User: The target is the Activator of Hsp90 ATPase homologue 1/2-like C-terminal domain-containing protein from Sphingomonadaceae.

Target sequence: MRGILALAVLFWSSLAMAQPAPSSAIVEGDGDQVFLQQTIVLDTDLASAWSLYTTSDGASRWMAPRIEVDLRAGGSMRSHYDPSATIGDPGTVEVRIVNYVPRRLLTLQADLSAVEADWLTPEVRAAQDQLYNVIEFEALGPDRTRITSWGIGYRDALGWEKMIAFFTRANEWTLGQLAAAVTEDK

Starting minibinder: SKLERVIEILEELADNYPAFGDSAEMQRILSHLKKALAKGLSPKEDASLAFLGKLELSAYIAKNTDLTDDEREIGKEYLEKIEDVVFS

Modelled complex:
């Protein structure tokens, strides 16, 4: 009797704490090229998953507390991690929207010209024009969407280790915030 | 809270290493984070400001040409401690 009750309680507790988690992989390309592939499945429809990336209201729920999205080819995502800041204040981060295919693909490129960071080595900075993020959206069902985020232009080479390690961790954490935002809708 | 932990790490860095503690920029960063903490924060705001603390220390290390090699390494060690908090 007691062992059955303890197992049932443990089972309910474990189930209540389960959440979808992002997965990460390094994908090898030609030569020393590598790609950071990160995947998560969300319990939401495709249009809603798309709006969480492509609208100011949607992105502010998980990406940054202050964010303005101008969804067009050559548009931008401008963010600030201080919730009391105004977009345009010092510390505003800008990401260019290179192109998009509605509800399928979003191509982003960070503006690193004003960025200082420990992972921004001379090797990484020299290649900054080749760095992209591509986000793919795939409906798995009416209320399930797969998001695959690609870090593009990375190298398996000296000077790249910190960038790969940092963005692997940072992007997994950020995709966790996306999953939490979807859960809040339910 | 994550921001409380980040502030503690930054204070330890500032208290033990003059290259960081005597910097007006580092003291401004600390003062800003402490004022934000004192206003009360949602969990999302707390996590975002902890991440801002990471970004500010990383930028300080990257742009400060007056740091010795030893001081730069110490700064990077504290940055790793902050990252472990932020991405936990």
């Amino acid at each position: 009797m007691r062992g059955i009750l303890a197992l049932a309680v443990l089972f309910w507790s474990s189930l209540a704490m389960a959440q979808p988690a992002p997965s990460s992989a390094i994908v090898e390309g030609d030569g020393d090229q590598v790609f950071l592939q990160q995947t998560i499945v969300l319990d939401t429809d495709l249009a809603s998953a798309w709006s969480l990336y492509t609208t100011s209201d949607g992105a502010s729920r998980w990406m940054a507390p202050r964010i303005e999205v101008d969804l067009r080819a050559g548009g931008s995502m401008r963010s600030h991690y201080d919730p009391s800041a105004t977009i345009g204040d010092p510390g505003t981060v800008e990401v260019r929207i290179v192109n998009y295919v509605p509800r399928r693909l979003l191509t982003l490129q960070a503006d690193l010209s004003a960025v200082e960071a420990d992972w921004l080595t001379p090797e990484v900075r020299a290649a900054q024009d080749q760095l992209y993020n591509v986000i793919e959206f795939e409906a798995l069902g009416p209320d399930r969407t797969r998001i695959t985020s690609w870090g593009i232009g990375y190298r398996d080479a000296l000077g790249w280790e910190k960038m790969i390690a940092f963005f692997t961790r940072a992007n997994e954490w950020t995709l966790g915030q996306l999953a939490a935002a979807v859960t809040e809708d339910k | 809270s994550k921001l409380e932990r980040v502030i503690e790490i930054l204070e330890e860095l500032a208290d033990n290493y003059p290259a960081f503690g005597d910097s007006a920029e580092m003291q401004r960063i600390l003062s800003h984070l402490k004022k934000a903490l004192a206003k009360g924060l949602s969990p999302k705001e707390d996590a975002s400001l902890a991440f801002l603390g990471k970004l500010e220390l990383s930028a300080y290390i990257a742009k400060n040409t007056d740091l010795t090699d030893d001081e730069r390494e110490i700064g990077k060690e504290y940055l790793e401690k902050i990252e472990d908090v932020v991405f936990s």

All structures and binding effects here are predicted from modelled interfaces, not measured.

Should the binder swaps p.His32Lys + p.Glu45Ser go into the affinity-maturation round?

Reply: No, they are predicted to undermine binding. The binder's His32 hydrogen-bonds to target Asp82, which lysine only grazes. Glu45 rests against target Pro83, while the shorter serine finds no lasting partner. Binder Leu49 also loses Asp82. Either swap could be responsible.

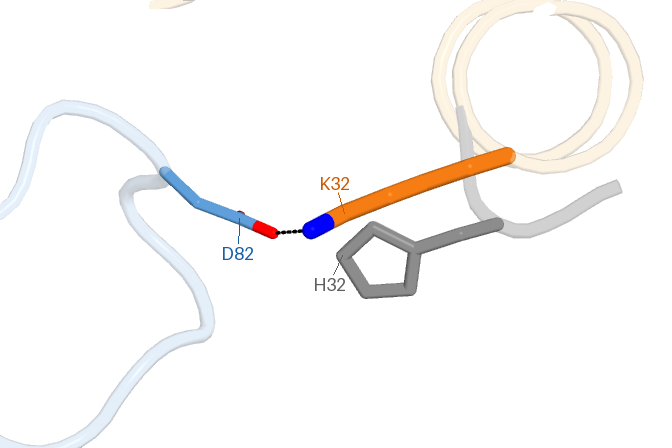
The p.His32Lys swap near target Asp82, with the old side chain gray, the new one orange and target residues blue. The close-ups each come from a single predicted structure, whose polar contacts are dashed; a bond that most other predictions lack is treated as absent in the text.

User: Is p.Glu45Met expected to be affinity-enhancing or affinity-reducing?

Reply: Expected to be reducing. Methionine keeps the contact with target Pro83, but other things change. Binder Ala62 and Lys76 gain contacts, while the backbone of Val86 loses its hydrogen bond to target Trp173, and binder Glu73 approaches the similarly charged target Asp118. Those last two changes may account for the decline.

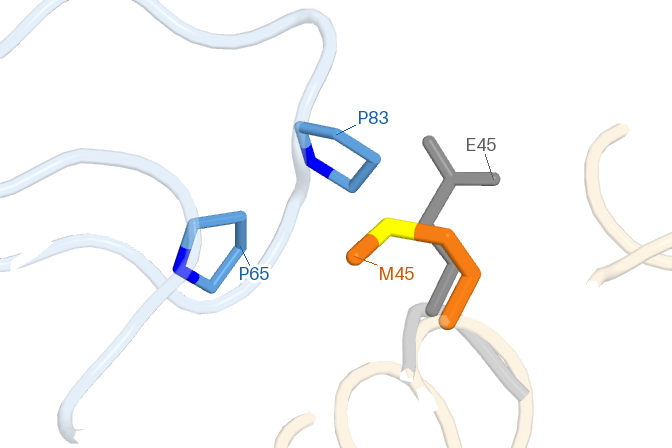
The p.Glu45Met swap with target Pro65 and Pro83.

User: If the p.Ser48Gly variant were made, would it lose grip on the target?

Reply: Yes, its modelled grip loosens. Ser48, in binder helix 4, sits against target Pro65 and hydrogen-bonds to the backbone of target Tyr81. Glycine gives up both and hardly reaches Tyr81. Binder Val86 also loses its bond to target Trp173. The small hydroxyl probably helps seat the helix against these loops.

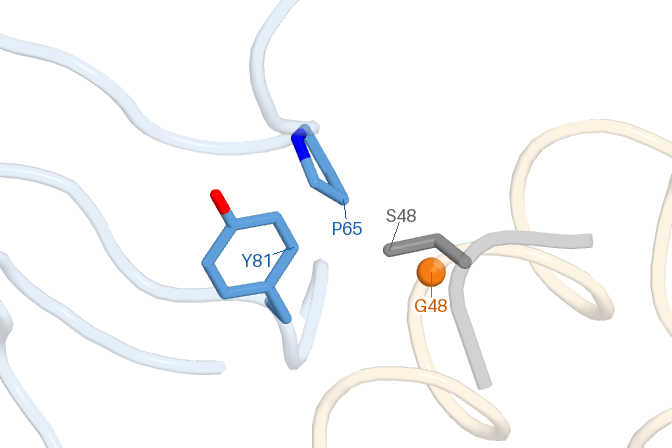
The p.Ser48Gly swap with target Pro65 and Tyr81.

User: Is binding lost with p.Leu49Glu?

Reply: Predicted binding declines sharply. Leu49 lies against target Asp82 and Pro83, but with glutamate the binder has no reliable placement, so new contacts cannot be described. A likely cause is the negative charge introduced next to an aspartate.

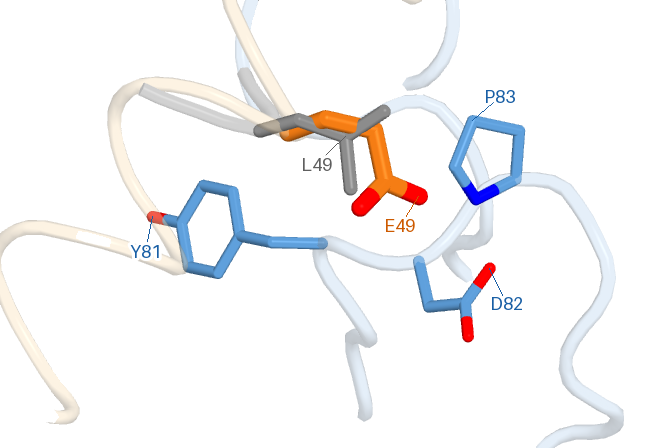
The p.Leu49Glu swap with target Tyr81, Asp82 and Pro83.

User: What does p.Leu49Met do to affinity for the target?

Reply: It raises predicted affinity, and this variant becomes the reference. Methionine touches target Asp82 and Pro83 just as leucine does, so the contacts alone don't explain the gain. Its flexible, unbranched chain may fit the loop more closely while staying nonpolar.

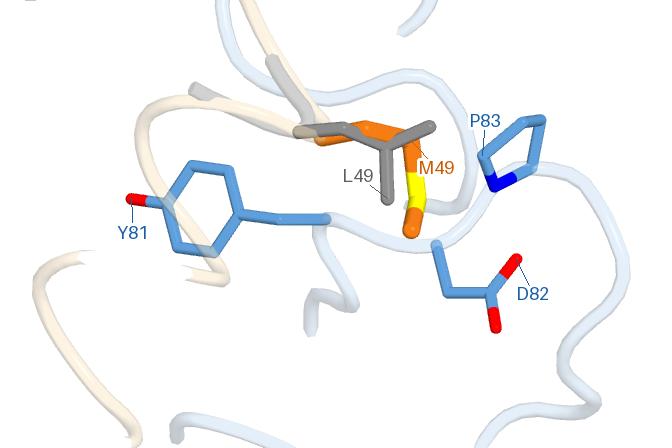
The p.Leu49Met swap with target Tyr81, Asp82 and Pro83.

User: Is p.His32Leu likely to strengthen binding?

Reply: No, it is predicted to be about neutral, so His32 stays. Leucine gives up the hydrogen bond and only brushes target Asp82. Meanwhile, binder Leu52, Ile61 and Ala62 pick up target His80, Glu116 and Ala114, respectively. Either the bond is dispensable or these gains offset it.

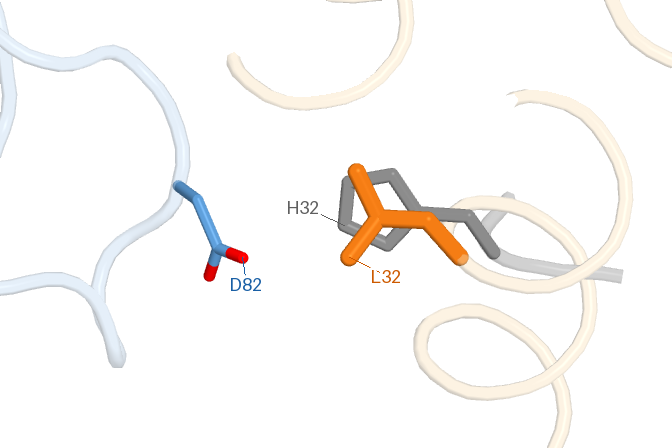
The p.His32Leu swap with target Asp82.

User: Should p.Ser58Leu go into the maturation round?

Reply: No, it is predicted to undermine binding severely. Ser58, in helix 4, makes only glancing contact with target Glu116 and Ala117. Leucine presses against Glu116, and the whole binder shifts. This suggests that a bulky nonpolar group cannot fit beside this acidic loop without disturbing the interface.

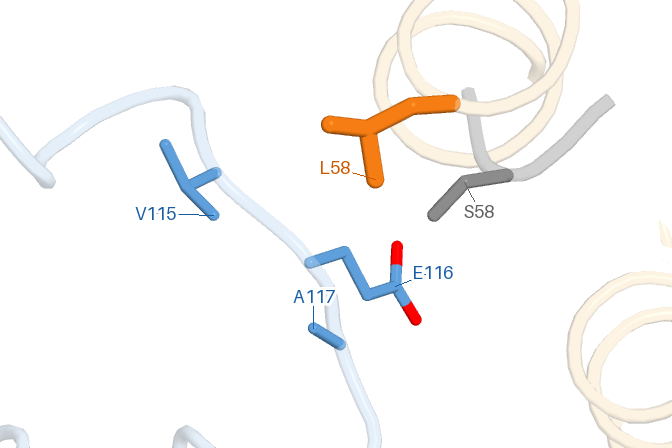
The p.Ser58Leu swap with target Val115, Glu116 and Ala117.

User: Would p.His32Lys on its own enhance or reduce affinity?

Reply: It is expected to reduce it. The hydrogen bond to target Asp82 disappears, and lysine forms no stable contact despite its complementary charge. Leucine loses the same bond without a penalty, so that loss is an incomplete explanation. Lysine may simply bring nothing to compensate.

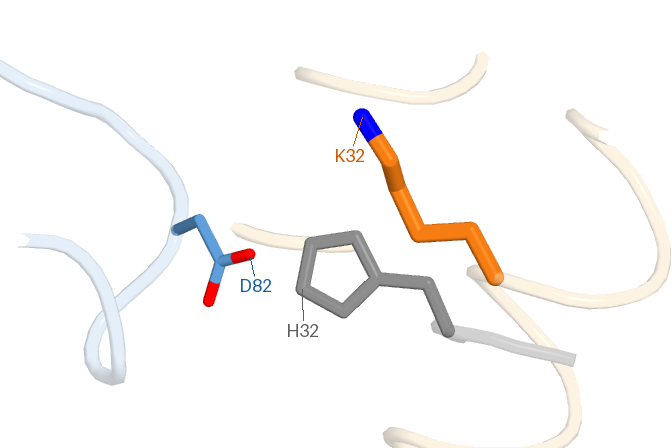
The p.His32Lys swap with target Asp82.

User: Would a p.Glu45Arg + p.Ser88Lys variant lose grip?

Reply: Yes, its predicted grip loosens. Arginine retains the contact with target Pro83, while lysine at the binder's C-terminus loses serine's faint touch on target Trp173. Binder Phe51 gains target Phe166 and Trp173, and Leu79 gains target Asp118. The contacts don't explain the decline, and neither swap can be singled out.

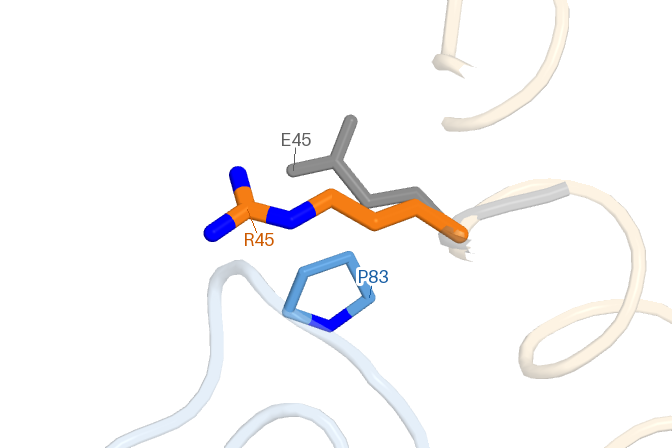
The p.Glu45Arg swap with target Pro83.

User: Is binding lost with p.Leu52Tyr?

Reply: No, predicted binding is preserved, and the reference is unchanged. Leu52 touches target Asp82, whereas tyrosine spreads across His80, Tyr81 and Asp82. There appears to be room for a ring, but the wider contact brings no clear benefit.

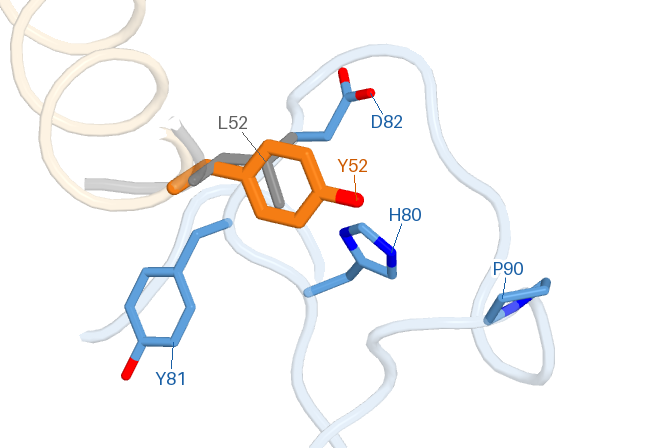
The p.Leu52Tyr swap with target His80, Tyr81, Asp82 and Pro90.

User: What does p.Leu52Phe + p.Leu55Met do to affinity?

Reply: It raises computed affinity, and both swaps join Met49 in the reference. Phenylalanine extends the contact from target Asp82 to His80 and Tyr81, and methionine keeps leucine's contact with Tyr81. Binder Lys76 also no longer sits near the like charge of target Lys162. The pair may enclose Tyr81 more snugly, but their contributions cannot be separated.

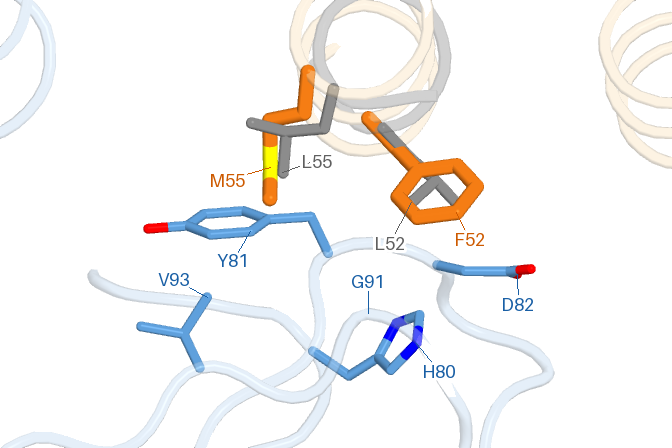
The p.Leu52Phe + p.Leu55Met swaps with target His80, Tyr81, Asp82, Gly91 and Val93.

User: Is p.Lys76Leu likely to strengthen binding?

Reply: Yes, the predictions favor it, and it is carried into the reference. Lys76, in binder helix 5, has no consistent partner, whereas leucine settles against target Asp118. Binder Phe51 also gains target Trp173. The benefit plausibly comes from added packing, perhaps helped by removing a positive charge from the neighborhood of target Lys162.

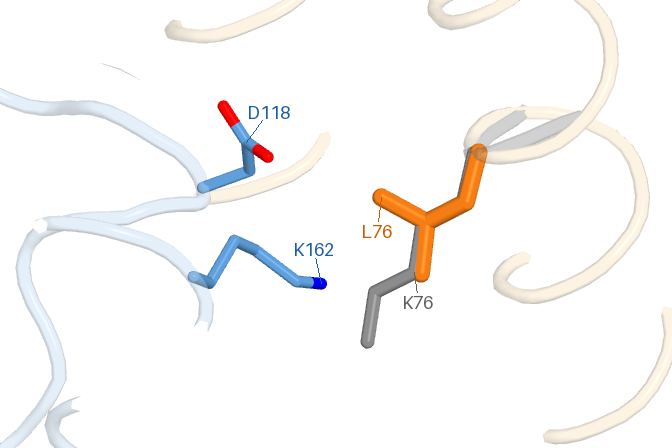
The p.Lys76Leu swap with target Asp118 and Lys162.

User: Should p.Lys54Leu go into the maturation round?

Reply: It is optional, since predicted binding is essentially unaffected, and Lys54 stays. Both side chains lean on Phe166 in a target helix. Lysine's hydrocarbon stem probably already supplies what that ring needs.

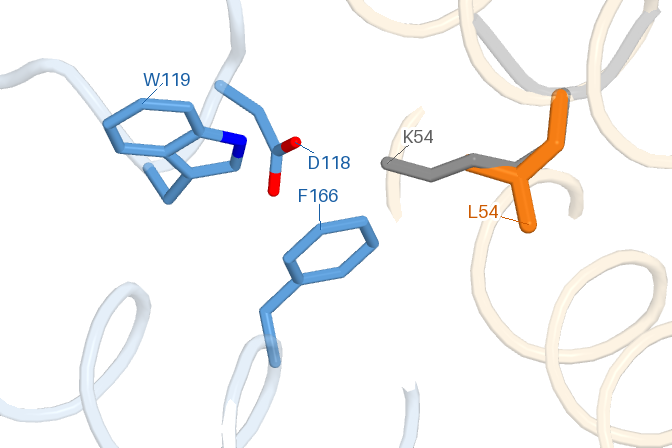
The p.Lys54Leu swap with target Asp118, Trp119 and Phe166.

User: Is p.Phe52Tyr expected to enhance or reduce affinity?

Reply: Expected to do neither, so Phe52 remains. Both rings cover target His80, Tyr81 and Asp82, and the extra hydroxyl seems to make little difference.

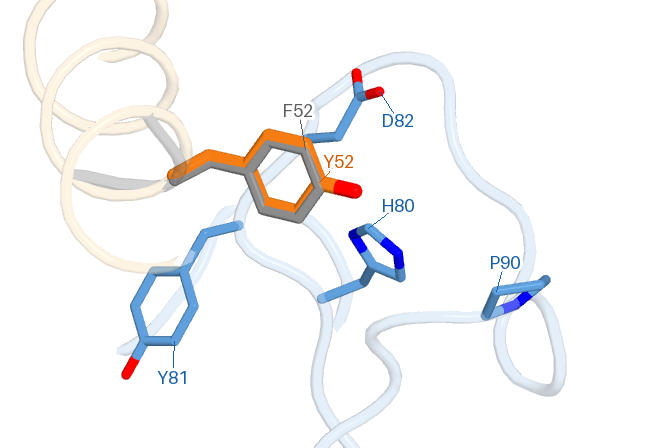
The p.Phe52Tyr swap with target His80, Tyr81, Asp82 and Pro90.

User: Would a p.Glu45Asp + p.Ala59Leu variant lose grip?

Reply: Yes, its modelled grip weakens. Aspartate still reaches target Pro83, but leucine loses alanine's contact with target Glu116. Binder Met49 also loses Pro83, and Phe51 parts from target Phe166 and Trp173. Helix 4 may sit less well, though either swap could cause that.

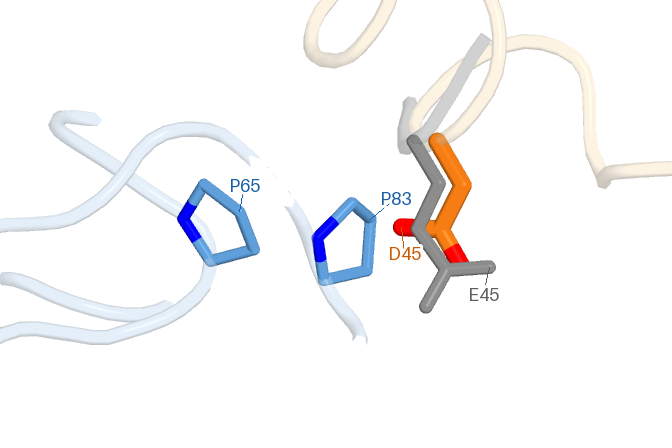
The p.Glu45Asp swap with target Pro65 and Pro83.

User: Is binding lost with p.Phe52Tyr + p.Lys54Pro?

Reply: Yes, predicted binding declines. Tyrosine keeps the ring contacts and adds a hydrogen bond to target His80, but proline loses lysine's contact with target Phe166. Binder Phe51 loses Phe166 too, and Met49 loses target Pro83. Because tyrosine alone is neutral, proline is the likely cause. It cannot donate a backbone hydrogen bond and may distort helix 4.

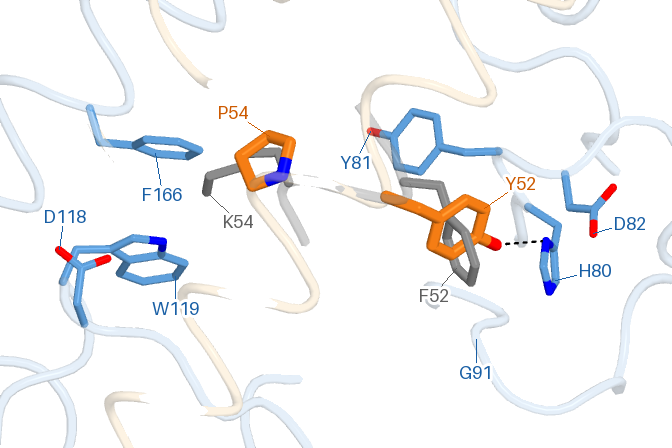
The p.Phe52Tyr + p.Lys54Pro swaps with target His80, Tyr81, Asp82, Gly91, Asp118, Trp119 and Phe166.

User: What does p.Ser48Pro + p.Asp84Val do to affinity?

Reply: It greatly reduces predicted affinity. Proline still touches target Pro65 but loses serine's hydrogen bond to the Tyr81 backbone. Valine abolishes the salt bridge between Asp84 and target Arg169. The binder shifts, and its Lys44 loses a hydrogen bond to the backbone of target Arg61. Lost polar anchors and a strained helix could both contribute, so the blame cannot be divided.

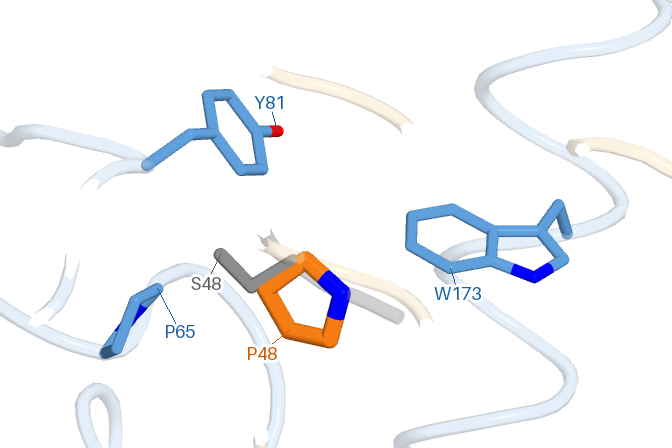
The p.Ser48Pro swap with target Pro65, Tyr81 and Trp173.

User: Which design comes out best overall?

Reply: The one carrying p.Leu49Met + p.Leu52Phe + p.Leu55Met + p.Lys76Leu. It is predicted to bind far better than the starting design, with a confidently modelled interface.

Its sequence is: SKLERVIEILEELADNYPAFGDSAEMQRILSHLKKALAKGLSPKEDASMAFFGKMELSAYIAKNTDLTDDEREIGLEYLEKIEDVVFS

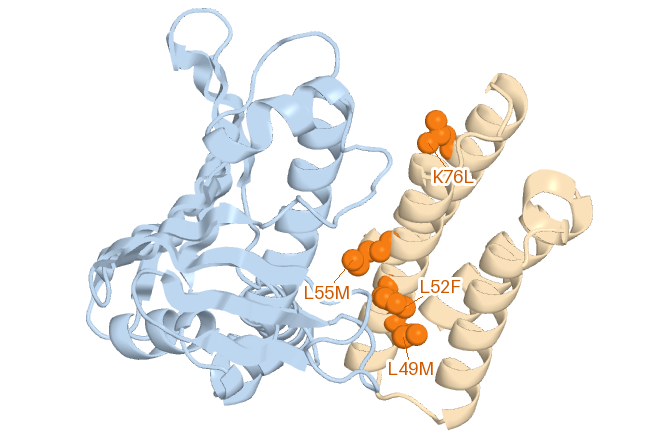
The final complex, with the target pale blue, the binder pale orange and side chains that differ from the start as orange spheres.

User: What does this target want from a binder?

Reply: The predictions favor an intact helix 4 with nonpolar side chains along the target stretch from His80 to Pro83. That means methionine at 49, and phenylalanine or tyrosine at 52 together with methionine at 55. They also favor keeping Ser48 for its hydrogen bond to the Tyr81 backbone, and keeping Glu45, since no variant replacing it does as well.

At the target's Glu116 to Asp118 loop, they favor small residues on helix 4. Ser58 hydrogen-bonds to Asp118 in the final model, and Ala59 and Ala62 lie against Glu116. Helix 5 adds Leu76 and Leu79 against Asp118.

Binder Phe51 and Phe87 cover target Phe166 and Trp173, while Lys44 and Asp84 form salt bridges with target Glu184 and Arg169. These appear worth preserving, though none is tested alone. Position 54 accepts lysine or leucine, and position 32 accepts histidine or leucine.

The predictions disfavor glutamate at 49, leucine at 58, glycine at 48, lysine at 32 and, on evidence from paired swaps, proline within helix 4.